# Mutating an antibody Fv against a RimJ/RimL family N-acetyltransferase

The target is a RimJ/RimL family protein N-acetyltransferase from Gammaproteobacteria.

Target sequence: MHLPILTSARLRLMPLHAEHAARLAELGDDPLVAAYTAGMPSPYTRAAALDFIERSALAAERDENCVFGIFLRTEELIGVINLRPIPRHRSGHLGYWMGAPYRNQGYTTEAVQLAIGFAFETLNVHRVHTACMAVNGASARVLEKAGLRQEGVSKQAFFKQGEFHDLLQFGVIDQDWRRT

Starting Fv, with heavy (H:) and light (L:) chains each numbered sequentially: VH: DVQLQESGPSLVKPSQTLSLTCSVTGDSITRHFWSWIRKFPGNRLEYMGYVGSSEYAYYNPSLKSRISITRDTSKNQYYLDLNSVTTEDTATYYCANLMEDYWGQGTLVTVSA VL: DIVLTQSPATLSVTPGNSVSLSCRASQSIEGALHWYQQKSHESPRLLIKFATTLESGIPSRFSGSGSGTDFTLSINSVETEDFGMYFCQQGLQYPDTFGGGTKLEIK

The two are predicted to dock like this:
């Protein structure tokens, strides 16, 4: 599918291109991104970022994953957000991370709200879900503010930095989101 | 207007369980993070834990298996149970929603023989 | 746990003068720092969220700055109602932690 441009007051969500690889690597080479995000290599190199961008373009073409760069209205890249459809269950799995200088300014909540809207209105899923580490208070609060609800805990489901961590599970269904 | 109100005993004997209730009016406890925070003599504040929208509770590791935070959505209340108290648990206990800046008035609980 | 260190412990000021209160984190908390005021026999009240954002209903003489590990609460032209305790709190990681407080008192 061709991904649309999603727009809010301060943000645009748009596909990533090869020209963004250096900036993406700079943003993603971050201890907190590495600590709280599954599958992010550390260090996060320009080569890793370019590979991710290329795989993301193929995944969008194949309807496997909708990967957006999070951009300010000035076109500065600040983070990544994605929706992976699970067509058999009509659900979408949400993933995201935000560059360190742009955290704690409401941008992540704004981006998540745009992505949820896209999932329900364009992908026509029934449900959006995600998880965060239980100790990641910032992400847990973003997800609640964006309209997802805690649904449970997966005990020691995430192995990182030599330790097993609990994951908090979050979700929202179409009818509950539209009601908000 | 949202109001949080702590209730429970003001005096508890060592080794007993301290049990407090937070009554919430003006908002539903089915969403958000509902916390317990205590202030010791000498003005030190300690975050004790929360109960969330799924009845999942997070506990400060410093309190480990001594603490339980639960809720009753039909009464719009949530609860603190702190087991095996000592005089070091003497504090003013607050129920709070930090995201929304909702705080109870606080209740002083003294642990003494 | 992320330790927050507030300084000074006590700050004496004549009403009308300006002051700055310091909070330092043991590791980067980016912008996830909040400032509370607590007067005697009252609950804490949020003044500043996310290091710099003034909470609704708080006078504009309050402002916050900083990121990473070093944060400042500034009060321009202190008023008699501003005396009391001030706490910083981090919300990046659980457990949330608080600074030891700064007592703002009349000189």
């Amino acid at each position: 599918m061709h991904l649309p441009i999603l727009t809010s007051a301060r943000l645009r969500l748009m596909p990533l291109h090869a020209e963004h690889a250096a900036r993406l690597a700079e943003l993603g080479d971050d201890p907190l991104v590495a600590a709280y995000t599954a599958g992010m290599p550390s260090p996060y190199t320009r080569a890793a970022a370019l590979d991710f961008i290329e795989r993301s373009a193929l995944a969008a073409e194949r309807d496997e994953n909708c990967v957006f760069g999070i951009f300010l209205r000035t076109e500065e890249l600040i983070g990544v957000i994605n929706l992976r459809p699970i067509p058999r269950h009509r659900s979408g799995h949400l993933g995201y991370w935000m560059g360190a200088p742009y955290r704690n300014q409401g941008y992540t909540t704004e981006a998540v709200q745009l992505a949820i809207g896209f999932a329900f209105e364009t992908l026509n899923v029934h449900r959006v879900h995600t998880a965060c580490m239980a100790v990641n208070g910032a992400s847990a609060r973003v997800l609640e503010k964006a309209g997802l609800r805690q649904e449970g805990v997966s005990k020691q489901a995430f192995f990182k930095q030599g330790e097993f961590h609990d994951l908090l599970q979050f979700g929202v269904i179409d009818q509950d989101w539209r009601r908000t | 207007d949202v109001q949080l109100q702590e209730s429970g005993p003001s005096l508890v004997k060592p080794s007993q369980t301290l049990s407090l209730t937070c009554s919430v009016t003006g908002d539903s406890i089915t969403r958000h993070f509902w916390s317990w925070i205590r202030k010791f003599p000498g003005n030190r504040l300690e975050y004790m834990g929360y109960v969330g929208s799924s009845e999942y509770a997070y506990y400060n590791p410093s309190l480990k298996s001594r603490i339980s935070i639960t809720r009753d959505t039909s009464k719009n209340q949530y609860y603190l149970d702190l087991n095996s108290v000592t005089t070091e648990d003497t504090a003013t206990y607050y129920c709070a929603n930090l995201m929304e800046d909702y705080w109870g008035q606080g209740t002083l609980v003294t642990v003494s023989a | 746990d992320i330790v927050l260190t507030q300084s000074p412990a006590t700050l004496s000021v004549t009403p009308g003068n300006s002051v700055s209160l310091s909070c330092r984190a043991s590791q980067s908390i980016e912008g996830a720092l909040h400032w509370y005021q607590q007067k005697s026999h009252e609950s804490p009240r949020l003044l500043i969220k996310f290091a710099t954002t003034l909470e609704s209903g708080i006078p504009s003489r309050f402002s916050g700055s900083g990121s990473g590990t070093d944060f400042t609460l500034s009060i321009n032209s202190v008023e008699t109602e501003d005396f009391g305790m001030y706490f910083c709190q981090q919300g990046l990681q659980y457990p949330d932690t608080f600074g030891g407080g700064t007592k703002l008192e009349i000189k």

All structures and binding outcomes here are computed predictions, and none comes from an experiment.

## 1. H:H32->Y

In the first heavy-chain loop, H:H32 hydrogen-bonds through its backbone to E144, on a target helix. The H:H32->Y mutant is predicted to bind more avidly than the starting design and becomes the baseline.

Tyrosine keeps the backbone bond and also rests against E144. This added packing probably explains the gain, which comes despite a lost salt bridge between L:D96 and target R141.

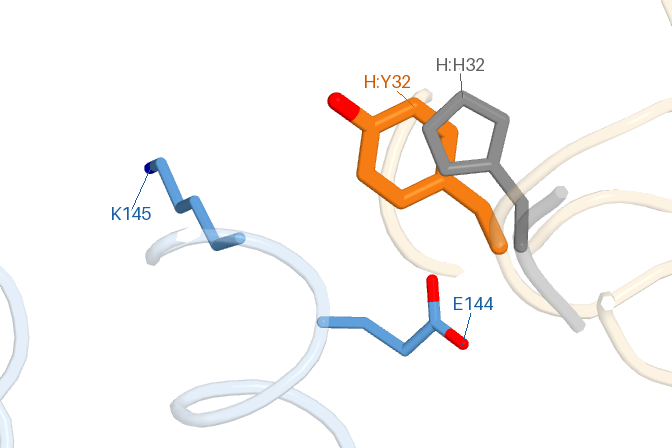
H:H32->Y beside target E144 and K145, with the old side chain gray, the new one orange and target residues blue. Here and below, any dashes link polar atoms that lie close in one sampled model; the discussion ignores those that don't recur across predictions.

## 2. H:S53->D and L:D96->Q

H:S53, in the second heavy-chain loop, hydrogen-bonds to target E144 and the Q150 backbone. L:D96, in the third light-chain loop, only grazes target R141. Carrying both mutations, the binder falls far short of the baseline in predicted binding.

The model cannot place this candidate reliably. Aspartate may be repelled by E144 where serine could donate a hydrogen bond, but neither mutation is tested alone. Both are dropped.

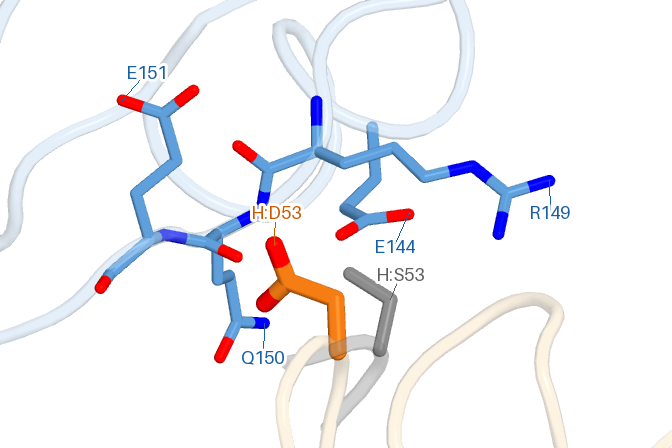
H:S53->D overlaid on the baseline pose, with target E144, R149, Q150 and E151.

## 3. H:Y56->S

H:Y56, in the second heavy-chain loop, lies against the target's strand residues V153 and L168. The predicted consequence of H:Y56->S is greatly weakened binding, and the baseline stands.

No dependable structure emerges. A plausible reading is that serine leaves this hydrophobic patch uncovered and nothing in this candidate compensates.

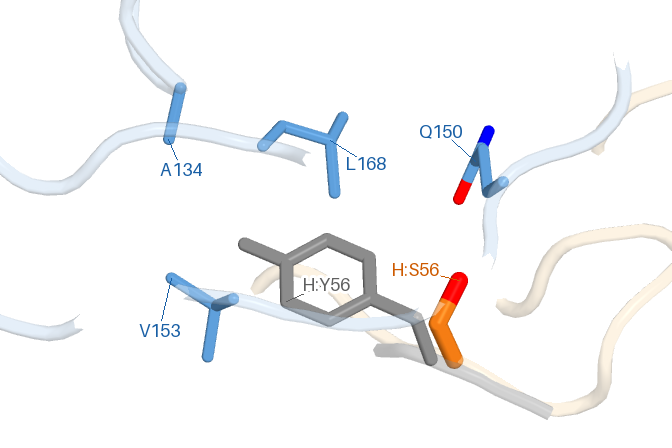
H:Y56->S overlaid on the baseline pose, with target A134, Q150, V153 and L168.

## 4. H:R31->H and H:S54->N

H:R31 forms a salt bridge with target E144, hydrogen-bonds to its backbone, and leans on target R149 despite their like charges. H:S54 sits against target Q150 and E151. Together, the mutations make computed binding much weaker, and neither is kept.

The new contacts are uncertain. Histidine lacks arginine's reach and steady positive charge, while asparagine may crowd the target strand. Either could be responsible.

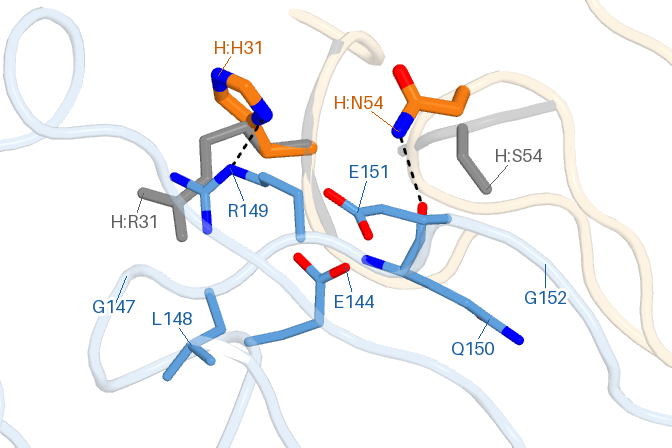
H:R31->H and H:S54->N near target E144, R149, Q150 and E151.

## 5. L:Q93->S and L:Y94->D

In the third light-chain loop, L:Q93 brushes target Y36, V135 and G137. L:Y94 shares a backbone hydrogen bond with target V135, covers V135 and G137, and hydrogen-bonds to R141. The double mutant is expected to bind far less avidly than the baseline and is discarded.

Its position on the target is unresolved. Replacing an aromatic ring with a short, charged group beside valine seems the likelier cause, though this candidate cannot separate the two mutations.

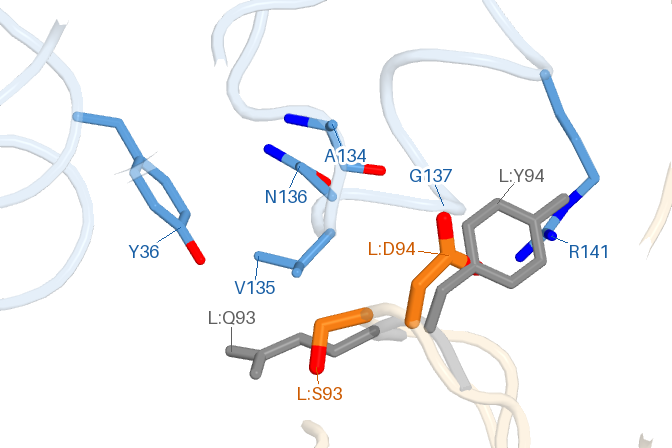
L:Q93->S and L:Y94->D overlaid on the baseline pose, with target Y36, V135, G137 and R141.

## 6. L:Q93->L

This mutation changes only L:Q93, with its glancing contacts to target Y36, V135 and G137. The binder carrying L:Q93->L roughly matches the baseline in modelled binding, so glutamine stays.

Leucine skims target V135, N136 and G137. It apparently buries too little surface for its hydrophobicity to help.

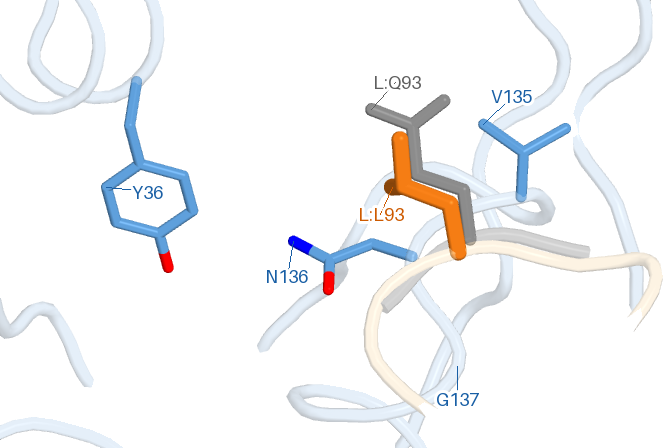
L:Q93->L with target Y36, V135, N136 and G137.

## 7. H:S54->K

The small H:S54 fits against Q150 and E151 on a target strand. The computed consequence of H:S54->K is sharply weakened binding, and serine is retained.

Lysine might seem a natural partner for E151, yet the model finds no convincing complex. The site may have too little room for a long side chain, whatever its charge.

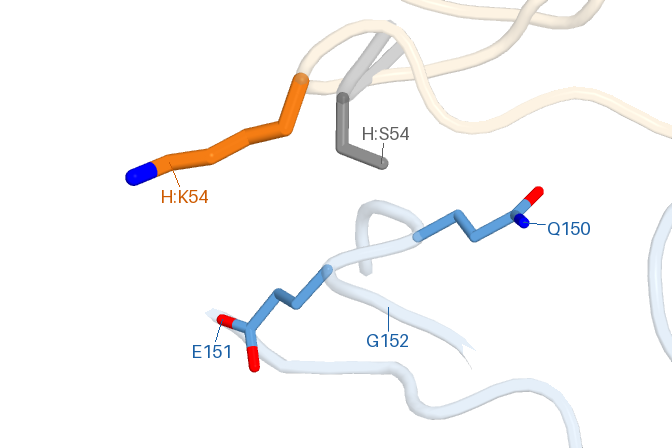
H:S54->K with target Q150, E151 and G152.

## 8. L:Q93->S

Serine now replaces L:Q93 on its own, at the fringe of target Y36, V135 and G137. The mutation leaves predicted binding essentially no different, and the baseline is unchanged.

Serine keeps faint contact with V135 and G137. This tolerance points to L:Y94->D as the main source of the loss in candidate 5.

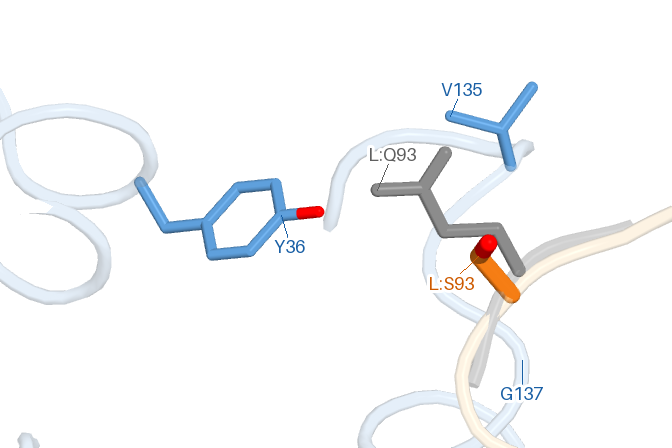
L:Q93->S with target Y36, V135 and G137.

## 9. H:F33->W

H:F33, in the first heavy-chain loop, presses against the target helix at A140, R141 and E144. The H:F33->W mutant is predicted to bind much less avidly than the baseline and is set aside.

No trustworthy arrangement is found. Tryptophan is still aromatic, but its larger double ring probably overfills a space that suits phenylalanine.

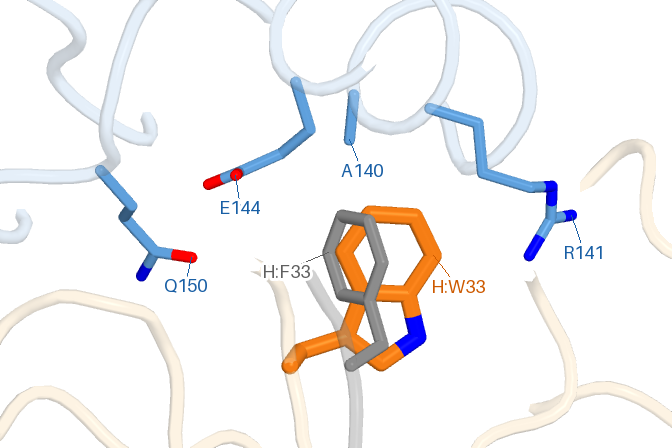
H:F33->W with target A140, R141, E144 and Q150.

## 10. L:L92->K and L:Y94->H

L:L92 makes backbone-to-backbone hydrogen bonds with target G137 and A138. L:Y94 bonds likewise to V135, lies over V135 and G137, and hydrogen-bonds to R141. With both mutations, the binder about equals the baseline in predicted binding and does not replace it.

Lysine keeps the A138 bond, and histidine keeps all of tyrosine's contacts except the R141 bond. L:D96 regains its salt bridge with R141, while L:E30 loses contact with target L32. The loop seems to grip largely through its backbone, with another ring able to serve at L:94.

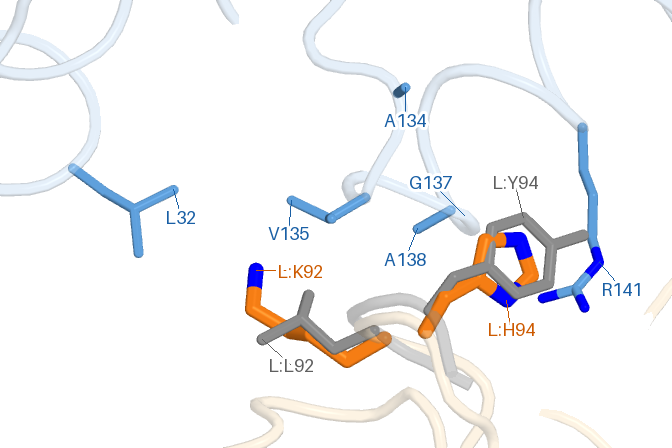
L:L92->K and L:Y94->H with target L32, V135, G137, A138 and R141.

## 11. H:Y56->S and L:Y94->F

H:Y56 covers target V153 and L168, while L:Y94 engages target V135 and G137 and hydrogen-bonds to R141. The predicted consequence of the pair is greatly strengthened binding. This candidate becomes the baseline, carrying H:H32->Y with it.

H:S56 hydrogen-bonds to target Q150 and nestles against Q150 and E151. L:F94 keeps the backbone bond and packing with V135 but has no hydroxyl for R141. H:F33 now also reaches target Q150 and F170, and H:Y50 closes against Q150. In exchange, H:R31 loses its E144 salt bridge, and H:S53 and H:S54 give up their Q150 contacts.

H:Y56->S alone fares badly on the same baseline, so its effect depends on L:Y94->F. Trimming both tyrosines may let the heavy chain settle differently, and indeed H:Y58 covers V153 and L168 in this model. L:Y94->F is never tested alone, so whether the serine adds anything is unknown.

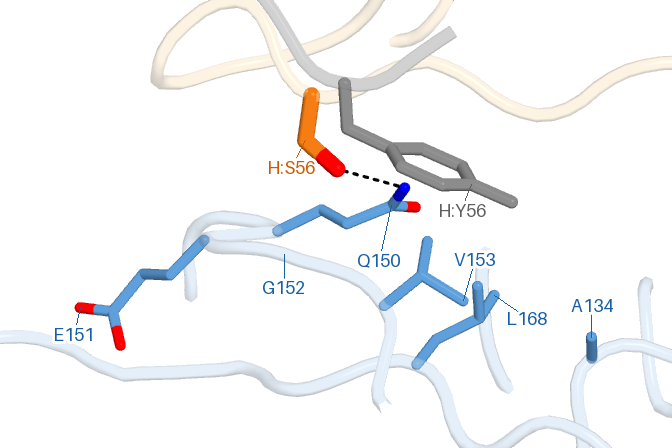
H:Y56->S with target Q150, E151, V153 and L168.

## 12. H:F33->L

H:F33 now touches target A140, R141, E144, Q150 and F170, spanning helix and strands. H:F33->L makes modelled binding far weaker, so phenylalanine remains.

Leucine reaches only E144. Its neighbors suffer too: H:R31 loses its bond to the E144 backbone and its packing against R149, and H:Y32 no longer rests on E144. Since tryptophan also fares poorly, the site appears to need phenylalanine's particular size and flat shape.

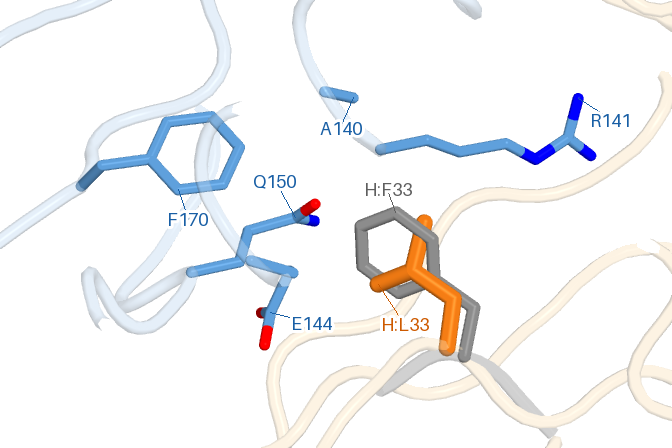
H:F33->L with target A140, R141, E144, Q150 and F170.

## 13. H:M99->E

H:M99, in the third heavy-chain loop, lies against target R141. The H:M99->E mutant is expected to bind less avidly than the baseline and is not kept.

Glutamate maintains the packing and adds a salt bridge to R141. H:R31 also recovers its bridge to target E144, while H:F33 loses touch with F170. These contacts do not readily explain the decline. Perhaps stripping water from a second carboxylate near R141, already paired with L:D96, costs more than the bridge returns.

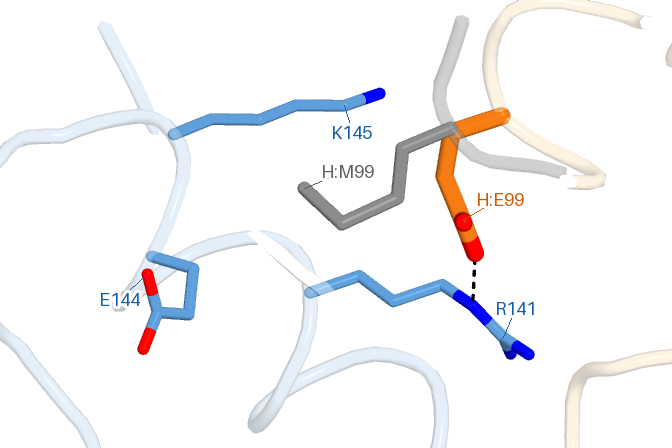
H:M99->E with target R141, E144 and K145.

## 14. H:R31->G and L:E30->D

H:R31 hydrogen-bonds to the target E144 backbone and lies along R149. L:E30, in the first light-chain loop, packs and forms a salt bridge with target R103, near the like-charged target D30. The binder carrying both mutations greatly underperforms the baseline in predicted binding, and both are rejected.

Glycine scarcely reaches E144 or R149. Aspartate keeps the R103 bridge but loses the packing, and H:F33 parts from target Q150. Lost side-chain reach is a likely cause, though the blame cannot be divided between the mutations.

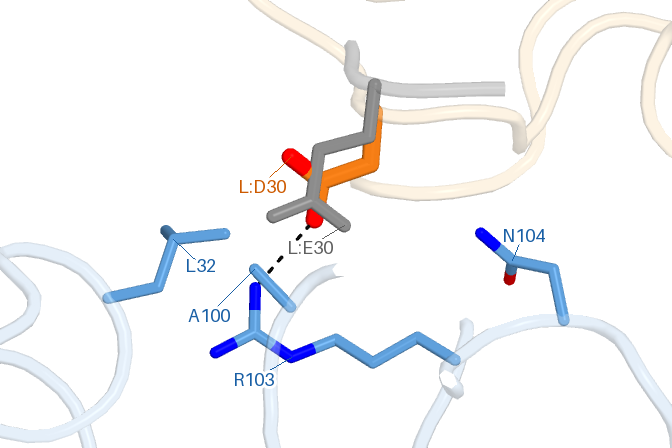
L:E30->D with target L32, A100, R103 and N104.

## The final design and what the target favors

The best design is candidate 11, which carries H:H32->Y, H:Y56->S and L:Y94->F. It is predicted to bind far more strongly than the starting Fv, through a confidently modelled interface.

Final sequence: VH: DVQLQESGPSLVKPSQTLSLTCSVTGDSITRYFWSWIRKFPGNRLEYMGYVGSSESAYYNPSLKSRISITRDTSKNQYYLDLNSVTTEDTATYYCANLMEDYWGQGTLVTVSA VL: DIVLTQSPATLSVTPGNSVSLSCRASQSIEGALHWYQQKSHESPRLLIKFATTLESGIPSRFSGSGSGTDFTLSINSVETEDFGMYFCQQGLQFPDTFGGGTKLEIK

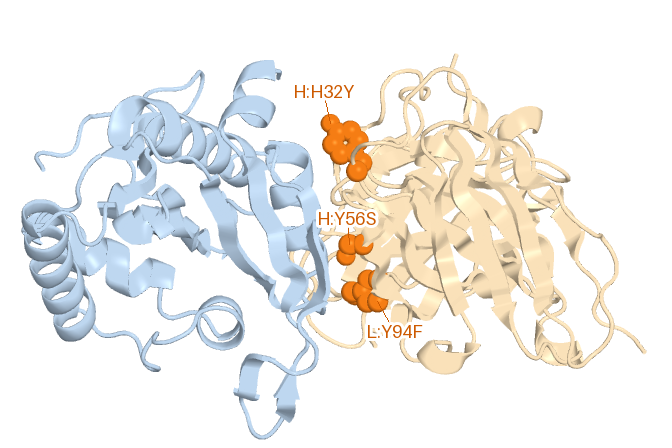
The final complex, with the target pale blue, the binder pale orange and side chains that differ from the start as orange spheres.

The predictions favor an aromatic core over target R141, E144 and Q150: phenylalanine at H:33, supported by tyrosines at H:32 and H:50. Small serines at H:53 and H:54 suit the adjoining target strand, and H:Y58 covers V153 and L168 while hydrogen-bonding to D166. Serine at H:56 is supported only in company with phenylalanine at L:94.

On the light chain, the models favor backbone bonds from L:91, L:92 and L:94 to the target's V135 to R141 stretch, a ring at L:94, and L:D96 paired with R141. L:93 accepts glutamine, leucine or serine. The long, charged H:R31 and L:E30 are best retained, although the evidence comes only from paired mutations.

The predictions argue against resizing H:F33, placing lysine at H:54, or introducing acidic residues at H:99, L:94 and possibly H:53. On this surface, close fit appears to count for more than an extra charge pair.